Client: Which surface of the target does this binder cover?

Consultant: It covers a helix, the loop after it and the C-terminal tail of a bacterial 6-carboxy-5,6,7,8-tetrahydropterin synthase. All structures and binding outcomes here are computed, not measured.

Client: The binder is a nanobody, and I number each chain sequentially, without an antibody scheme.

Target: MPRTATIDLFKESMKFSAGHFTIFSATERENLHGHNFTLRVRITGVVDDNGMLFDYRATKRRLIALCAAWNETLLLPERSPHLRLDTSDPAEVRARFGDELLRFLPRDVTLLPVVNVTLEELSRLIGERLAVDPEVGGDPTILAMVVEVASGPGQRIAWRWSRAGEGP

Starting nanobody: QVQLQESGGGLVQAGGSLRLSCAASGSTPGIISMGWYRQAPGKLRELVAAINTKGKTYYADSVKGRFTISRDNAKNTVYLQMNSLKAEDTAVYYCNALYREDDGVKNYWGQGTQVTVSS

Modelled complex:
């Protein structure tokens, strides 16, 4: 078996303060509230003949940039069957939940391609973006990764990926 | 959707050579890497060799120097040239493609081809 190592990426800047609400059904959702989310990414890969893992500096910068882009925004789910989003007016994002209408300035909102803004969906979304990245999931020397998103010290969700290594 | 068609397996004497081929068809522009895995009876499936669209390769230590993976981008085909074959190379070899979808990755697999190395 090849020699492997794991890089653990969890810098102070891998965090975002964001608003959200979980949607439970067509008639029930949380009130809008916020969390200080943190991101931790562990990547396992092959150590090369020069004793080096892949060049994770670019990956680290991309994760920091992702967190910066989500920071200080309201995260809204584009794929919820219970939240109808209307962005036809460039001055406003409108979100309708049942009879309720929420209106926001576009600069205050980040729309995510998720069914719900939950730790499960955030960790999956970040993880899948890494898995399609030519420098991460597309790097054949990267064998596995774990993406953790936490909304505070009490809970975190881990999304796990391995390069198709589980047997039949 | 992607389909993978493998060929080239079979029975070969120790020290001999085989060339495996895997042709991808369907929605192939979404493929970001292709590779070969193998599984011997009673063992876990292991990655043997892989190549991405930038030409970066991986080889398992057990095959380094004996196996060469290559890719013909025009034909969406990956090859595994297996030289100096040993009894321990006996396994079912599976082609794999890692495919980019709108919201994630998907693995596609061939049906597997048996490679048997006899003494």

How do they meet?

Consultant: The binder's CDR1 and CDR3 lie against the target helix around Val132. CDR2 holds the target loop from Gly138 to Thr141, and the framework meets the tail around target Ala164. Each design is made from, and compared with, the best so far, which I call the incumbent.

Client: What happens with Ser33Arg, Asn52Gly, Lys56Gln and Tyr58Phe in the binder?

Consultant: Predicted binding is much weaker, and the design has no reliable pose. The edits remove the side chains that hydrogen-bond to the target's Gly138 backbone (Asn52) and form a salt bridge with its Asp139 (Lys56). Those losses may matter, but no edit is isolated. The starting design remains the incumbent.

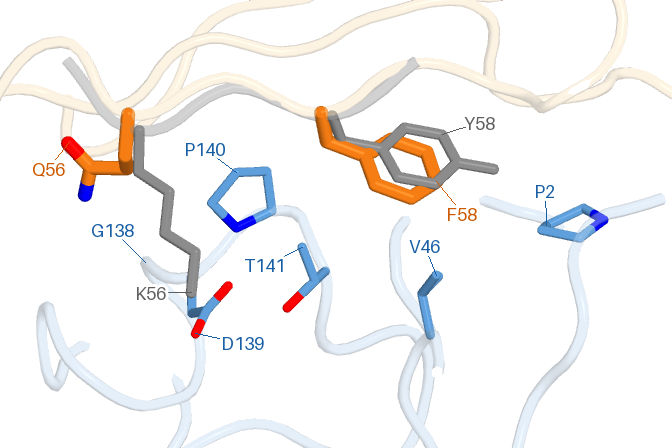
Tyr58Phe and Lys56Gln are overlaid on the earlier pose near target Pro2, Asp139 and Pro140, with old side chains gray, new ones orange and target residues blue. In every panel, a dashed line is a polar contact in that particular model; only those that persist from model to model count as bonds in the text.

Client: What about Ile32Leu with Gly104Ala?

Consultant: This pair is expected to enhance affinity greatly, and both edits carry forward. The contacts don't explain the gain: Leu32 rests on target Val132 as isoleucine does, and Ala104, like glycine, only grazes target Glu128 and Val132.

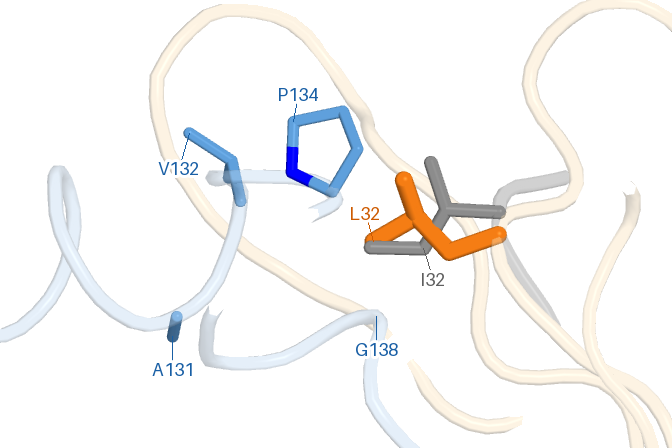
Ile32Leu is shown near target Ala131, Val132 and Pro134.

Client: And Asn52Ile with Ala104Pro?

Consultant: Predicted binding is far weaker, so the incumbent stays. No dependable pose emerges. Isoleucine cannot make asparagine's side-chain hydrogen bond to target Gly138, and proline restricts the CDR3 backbone, so either could contribute.

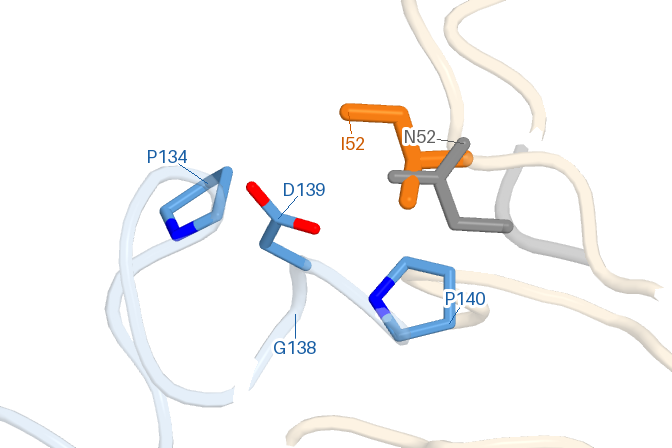
Asn52Ile is shown beside target Gly138, Asp139 and Pro140.

Client: How do Ala104Ile and Val105Tyr fare?

Consultant: They are expected to reduce affinity sharply and are dropped. In the incumbent, Val105 sits against target Ala131, Val132 and Trp161. Enlarging both neighboring CDR3 residues at once might crowd the helix, but the new pose is too uncertain to tell.

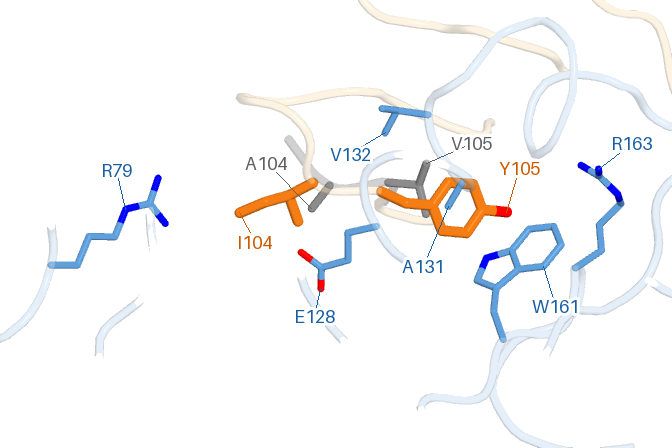
Val105Tyr and Ala104Ile are shown near target Glu128, Ala131, Val132 and Trp161.

Client: What if Val105Tyr comes with Ser33Val?

Consultant: Predicted binding is stronger, and this becomes the incumbent. In CDR1, Val33 settles against target Gly138, which serine only brushes. Tyr105 gives up target Val132 but spreads across Glu128, Ala131, Trp159 and Trp161. Elsewhere, binder Leu98 reaches target Gly137 and binder Asp103 pairs with target Arg129, while binder Lys64 loses its salt bridge to target Asp49. Fuller packing plausibly explains the gain.

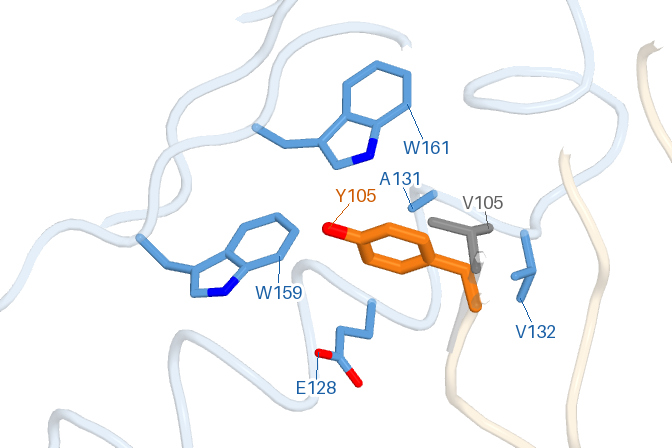
Val105Tyr is shown among target Glu128, Ala131, Trp159 and Trp161.

Client: What do Pro29Ser, Tyr58Asn, Ala104Arg and Tyr105Pro do?

Consultant: Together they are expected to enhance affinity, and all carry forward. Arg104 forms a salt bridge with target Glu128, though it also approaches the target's positive Arg79 and Arg124. Pro105 fits against target Glu128, Ala131 and Val132, leaving the tryptophans. Asn58 trades tyrosine's broader packing for a hydrogen bond to the target's Pro140 backbone and contact with Thr141. Position 29 has no lasting contact either way. Binder Asp103 loses target Arg129, and binder Leu47 loses target Arg163. The new polar contacts may outweigh those losses, but no single edit can take credit.

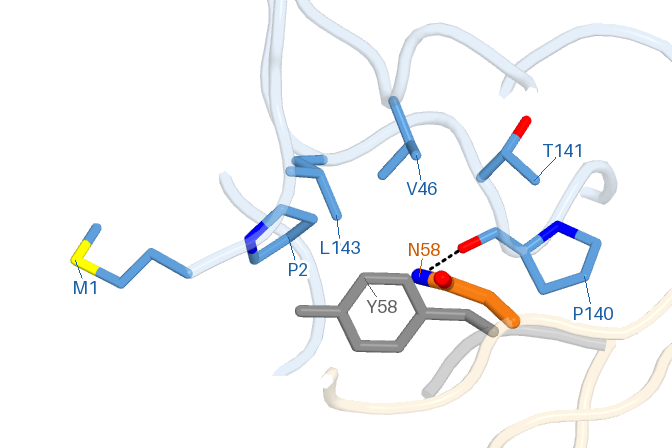
Tyr58Asn is shown near target Pro2, Val46, Pro140 and Thr141.

Client: How about Arg104Asn with Asn107Met?

Consultant: Predicted binding is weaker, and neither edit is kept. Asn104 only skims the helix, and Met107 has no stable partner. Losing the salt bridge to target Glu128 is a plausible cause, even though binder Asp103 regains its bridge to target Arg129.

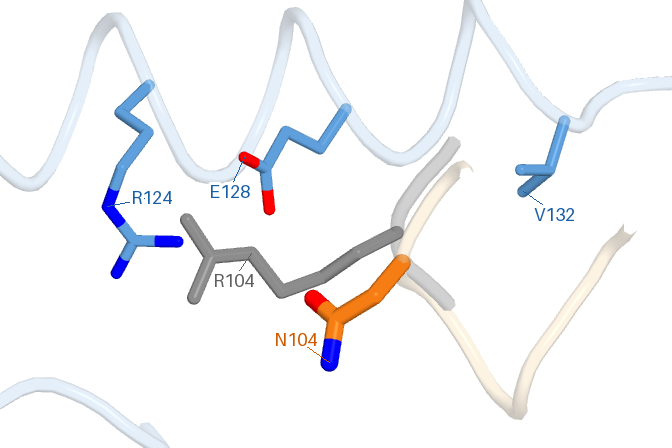
Arg104Asn is shown near target Arg124, Glu128 and Val132.

Client: What comes of Ile51Leu and Leu98Val?

Consultant: They are expected to reduce affinity, so the incumbent holds. Position 51 in CDR2 stays at the margin of target Pro140. In CDR3, the shorter Val98 no longer reaches target Gly137, suggesting that leucine's length is useful.

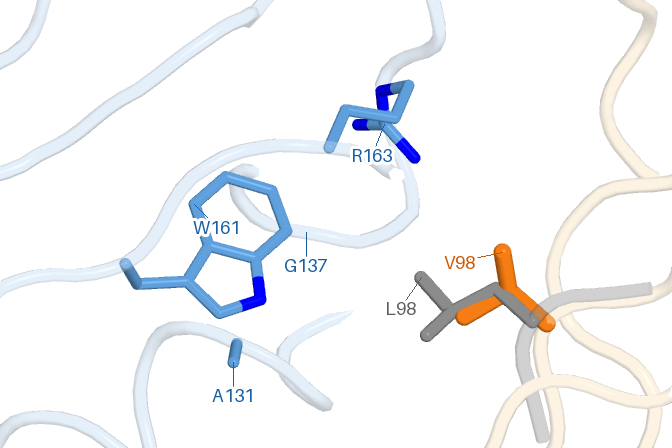
Leu98Val is shown near target Gly137, Trp161 and Arg163.

Client: And Thr57Ala with Arg100Phe?

Consultant: This design's predicted binding is weaker, and it is set aside. Position 57 still grazes target Pro140 and Thr141, and Phe100 lies on target Val132 as arginine does. The contacts offer no explanation.

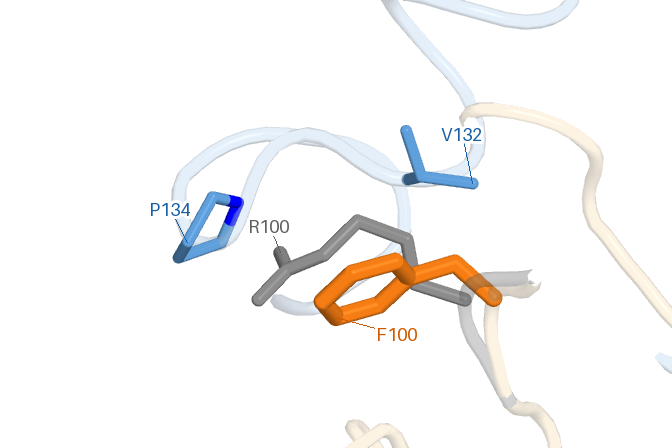
Arg100Phe is shown beside target Val132 and Pro134.

Client: What about Asn58Tyr with Arg100Lys?

Consultant: Predicted binding is essentially unchanged, and the incumbent stays. Tyr58 loses the hydrogen bond to target Pro140 but recovers packing against target Pro2, Val46 and Leu143. Lys100 keeps the contact with target Val132. Position 58 may accept either a small polar group or a broad ring.

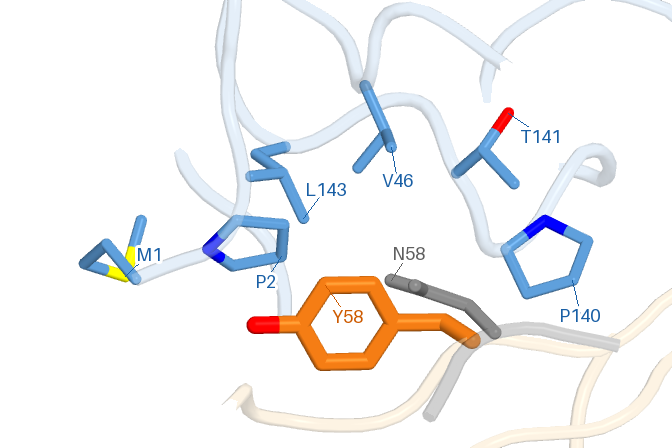
Asn58Tyr is shown among target Pro2, Val46, Pro140 and Leu143.

Client: How does a design with Val33Met, Ile51Gly, Lys56Arg and Pro105Met compare?

Consultant: Its predicted binding is much weaker, so it is dropped. Met33 shifts from target Gly138 to Pro140 and Arg163, and Met105 exchanges target Glu128 for Gly137. Binder Leu32 and Leu98 both lose their packing. Arg56 keeps the bridge to target Asp139 and adds a hydrogen bond to Thr141, while binder Lys54 pairs with target Glu135. These gains seem not to offset the disturbed packing, and Gly51 may also loosen CDR2.

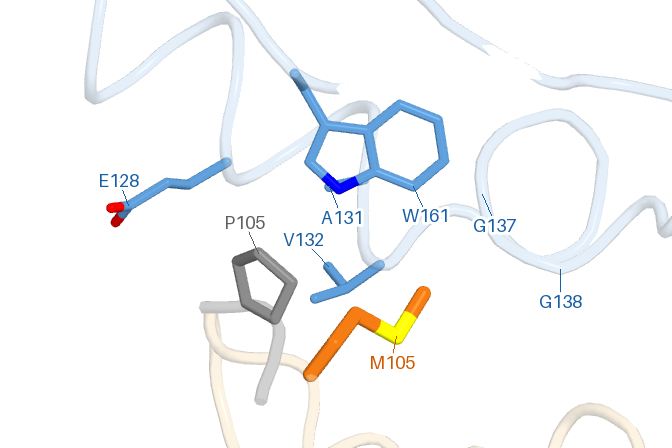
Pro105Met is shown near target Glu128, Ala131, Val132 and Gly137.

Client: And Asn52Gly, Lys56Val, Arg104Ile and Pro105Arg?

Consultant: These are expected to reduce affinity greatly, and none is kept. The binder cannot be placed with confidence. It loses the side chains making polar contacts with target Gly138, Asp139 and Glu128, which could undermine its hold on both loop and helix.

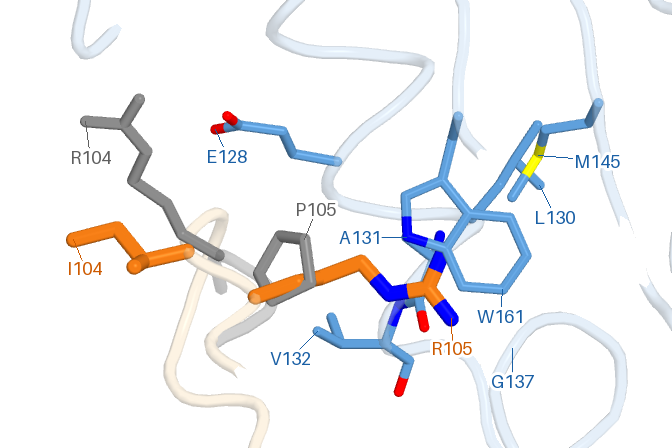
Pro105Arg and Arg104Ile are overlaid on the earlier pose near target Glu128, Ala131, Val132 and Trp161.

Client: What follows from Asn58Asp, Tyr99Phe, Arg104Lys and Pro105Asn?

Consultant: Predicted binding is far weaker, leaving the incumbent in place. Asp58 lacks asparagine's donor group and loses the hydrogen bond to the target's Pro140 backbone. Lys104 loses the bridge to target Glu128 yet stays near target Arg79, while Phe99 remains peripheral. Asn105 hydrogen-bonds to target Glu128 and Trp161 but leaves Val132. The new hydrogen bonds apparently fail to repay the losses.

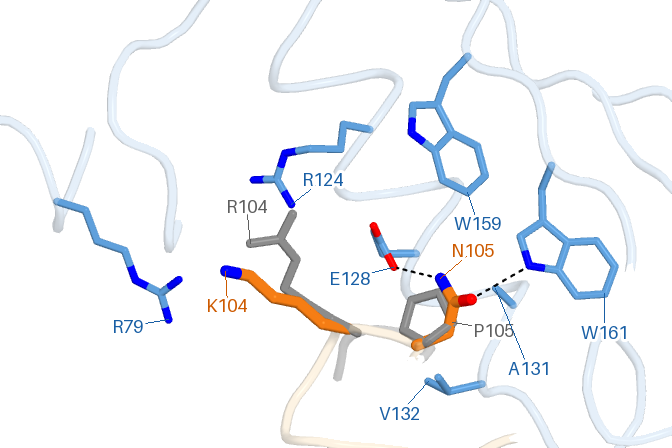
Pro105Asn and Arg104Lys are shown near target Arg79, Glu128, Ala131 and Trp161.

Client: What if Arg104Lys is paired with Leu98Tyr?

Consultant: Expected affinity is about the same, so the incumbent is retained. Tyr98 keeps target Gly137 and adds packing and hydrogen bonds with target Ala131 and Trp161. Binder Tyr37 also bonds to the target's Ala164 backbone. Lys104 touches target Glu128 without a salt bridge, so gains and losses may cancel.

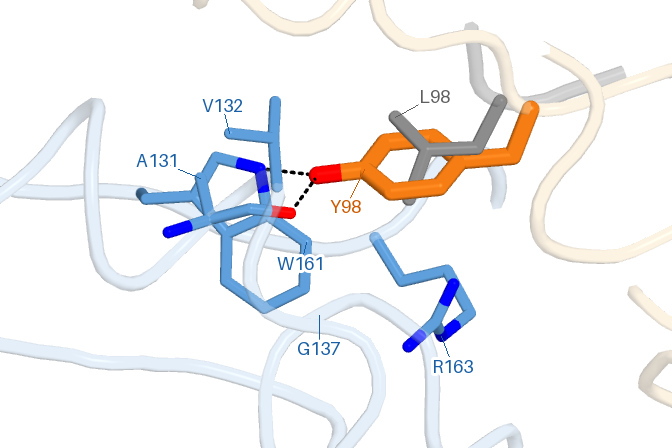
Leu98Tyr is shown among target Ala131, Gly137 and Trp161.

Client: How about Ala50Met and Arg100Trp?

Consultant: The pair is expected to reduce affinity sharply and is discarded. Met50 in CDR2 only brushes target Pro140 and Arg163, and Trp100 still rests on target Val132. Both add bulk, but the contacts don't account for so large a drop.

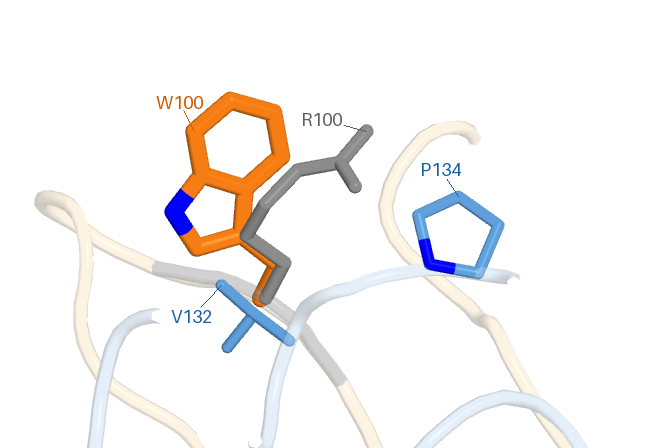
Arg100Trp is shown beside target Val132 and Pro134.

Client: And Leu32Phe with Ile51Tyr?

Consultant: Predicted binding is weaker, so neither carries forward. Phe32 keeps target Val132 and extends to Gly138, while Tyr51 hardly meets the target. Binder Leu98 loses target Gly137, so the larger rings may disturb nearby packing.

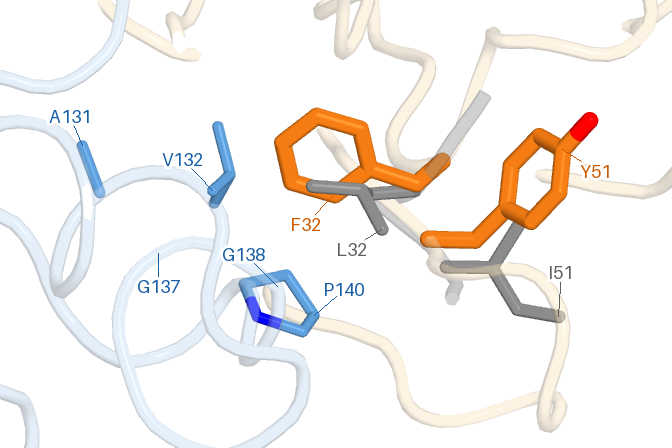
Leu32Phe and Ile51Tyr are shown near target Val132, Gly137, Gly138 and Pro140.

Client: What about Leu98Phe, Arg100Val, Asp103Glu and Pro105Lys?

Consultant: They are expected to reduce affinity, and the incumbent stands. Phe98 adds target Trp161, Val100 keeps target Val132, and Glu103 makes only glancing contacts. Lys105 forms a salt bridge with target Glu128, and binder Arg104 is no longer close to the target's arginines. However, binder positions 32 and 105 both lose target Val132, which may outweigh those gains.

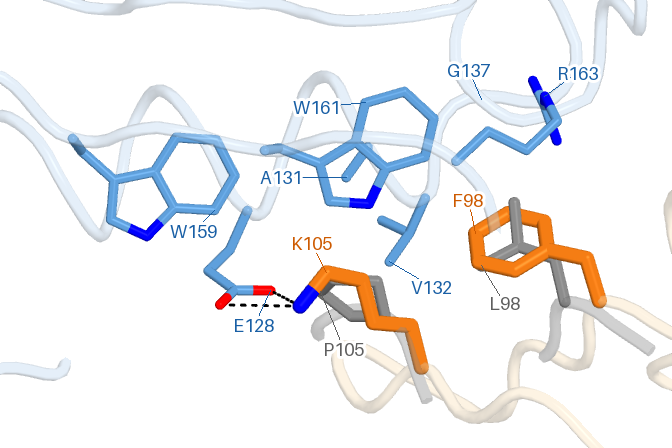
Pro105Lys and Leu98Phe are shown near target Glu128, Val132, Gly137 and Trp161.

Client: How do Lys56Arg and Leu98Val fare?

Consultant: Predicted binding is weaker, and they are not adopted. Arg56 keeps the bridge to target Asp139 and adds a hydrogen bond to Thr141, while binder Tyr37 gains one to target Ala164. Val98 again loses target Gly137. Both designs containing Leu98Val fall behind, which points to that edit without isolating it.

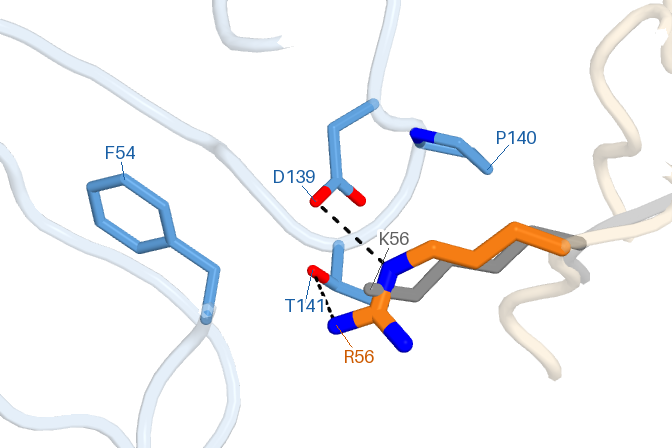
Lys56Arg is shown near target Asp139, Pro140 and Thr141.

Client: Which design is best overall?

Consultant: It is the incumbent carrying Pro29Ser, Ile32Leu, Ser33Val, Tyr58Asn, Gly104Arg and Val105Pro relative to the start. Its predicted binding is much stronger than the starting design's, and its interface is modelled with confidence.

Its sequence is: QVQLQESGGGLVQAGGSLRLSCAASGSTSGILVMGWYRQAPGKLRELVAAINTKGKTNYADSVKGRFTISRDNAKNTVYLQMNSLKAEDTAVYYCNALYREDDRPKNYWGQGTQVTVSS

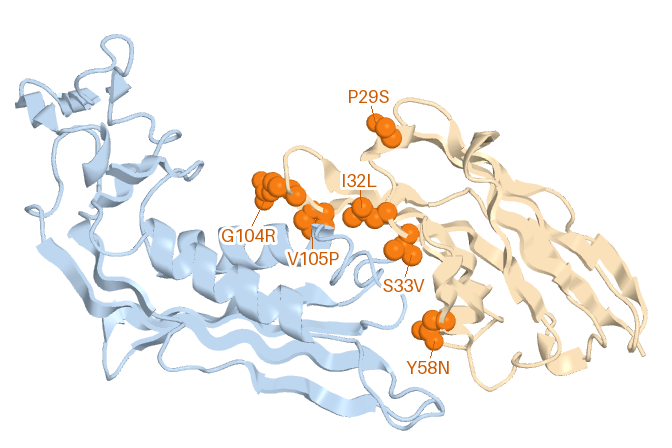
The whole final complex is shown with the target pale blue, the binder pale orange and the side chains that differ from the start as orange spheres.

Client: So what does this target want from a binder?

Consultant: On the helix, the predictions favor compact nonpolar packing around target Ala131 and Val132, supplied by binder Leu32 and Pro105. They also favor arginine at binder position 104, paired with target Glu128, and a long basic side chain at 100.

At target Gly137 and Gly138, where no side chains shield the backbone, they favor close packing from binder Leu98 and Val33, with tyrosine a possible alternative at 98. Further along that loop, they favor a hydrogen-bond donor at binder Asn52, a positive Lys56 facing target Asp139, and asparagine or tyrosine at binder position 58. The framework's Tyr37, Arg45, Tyr94 and Trp109 hold the target's tail, though no edit tests them.

The predictions disfavor designs that replace binder Asn52, shorten Leu98, put an aromatic ring at 100 or give up packing on target Val132 or Gly137, even when they gain polar contacts. Because the edits always come in groups, each of these preferences is an inference.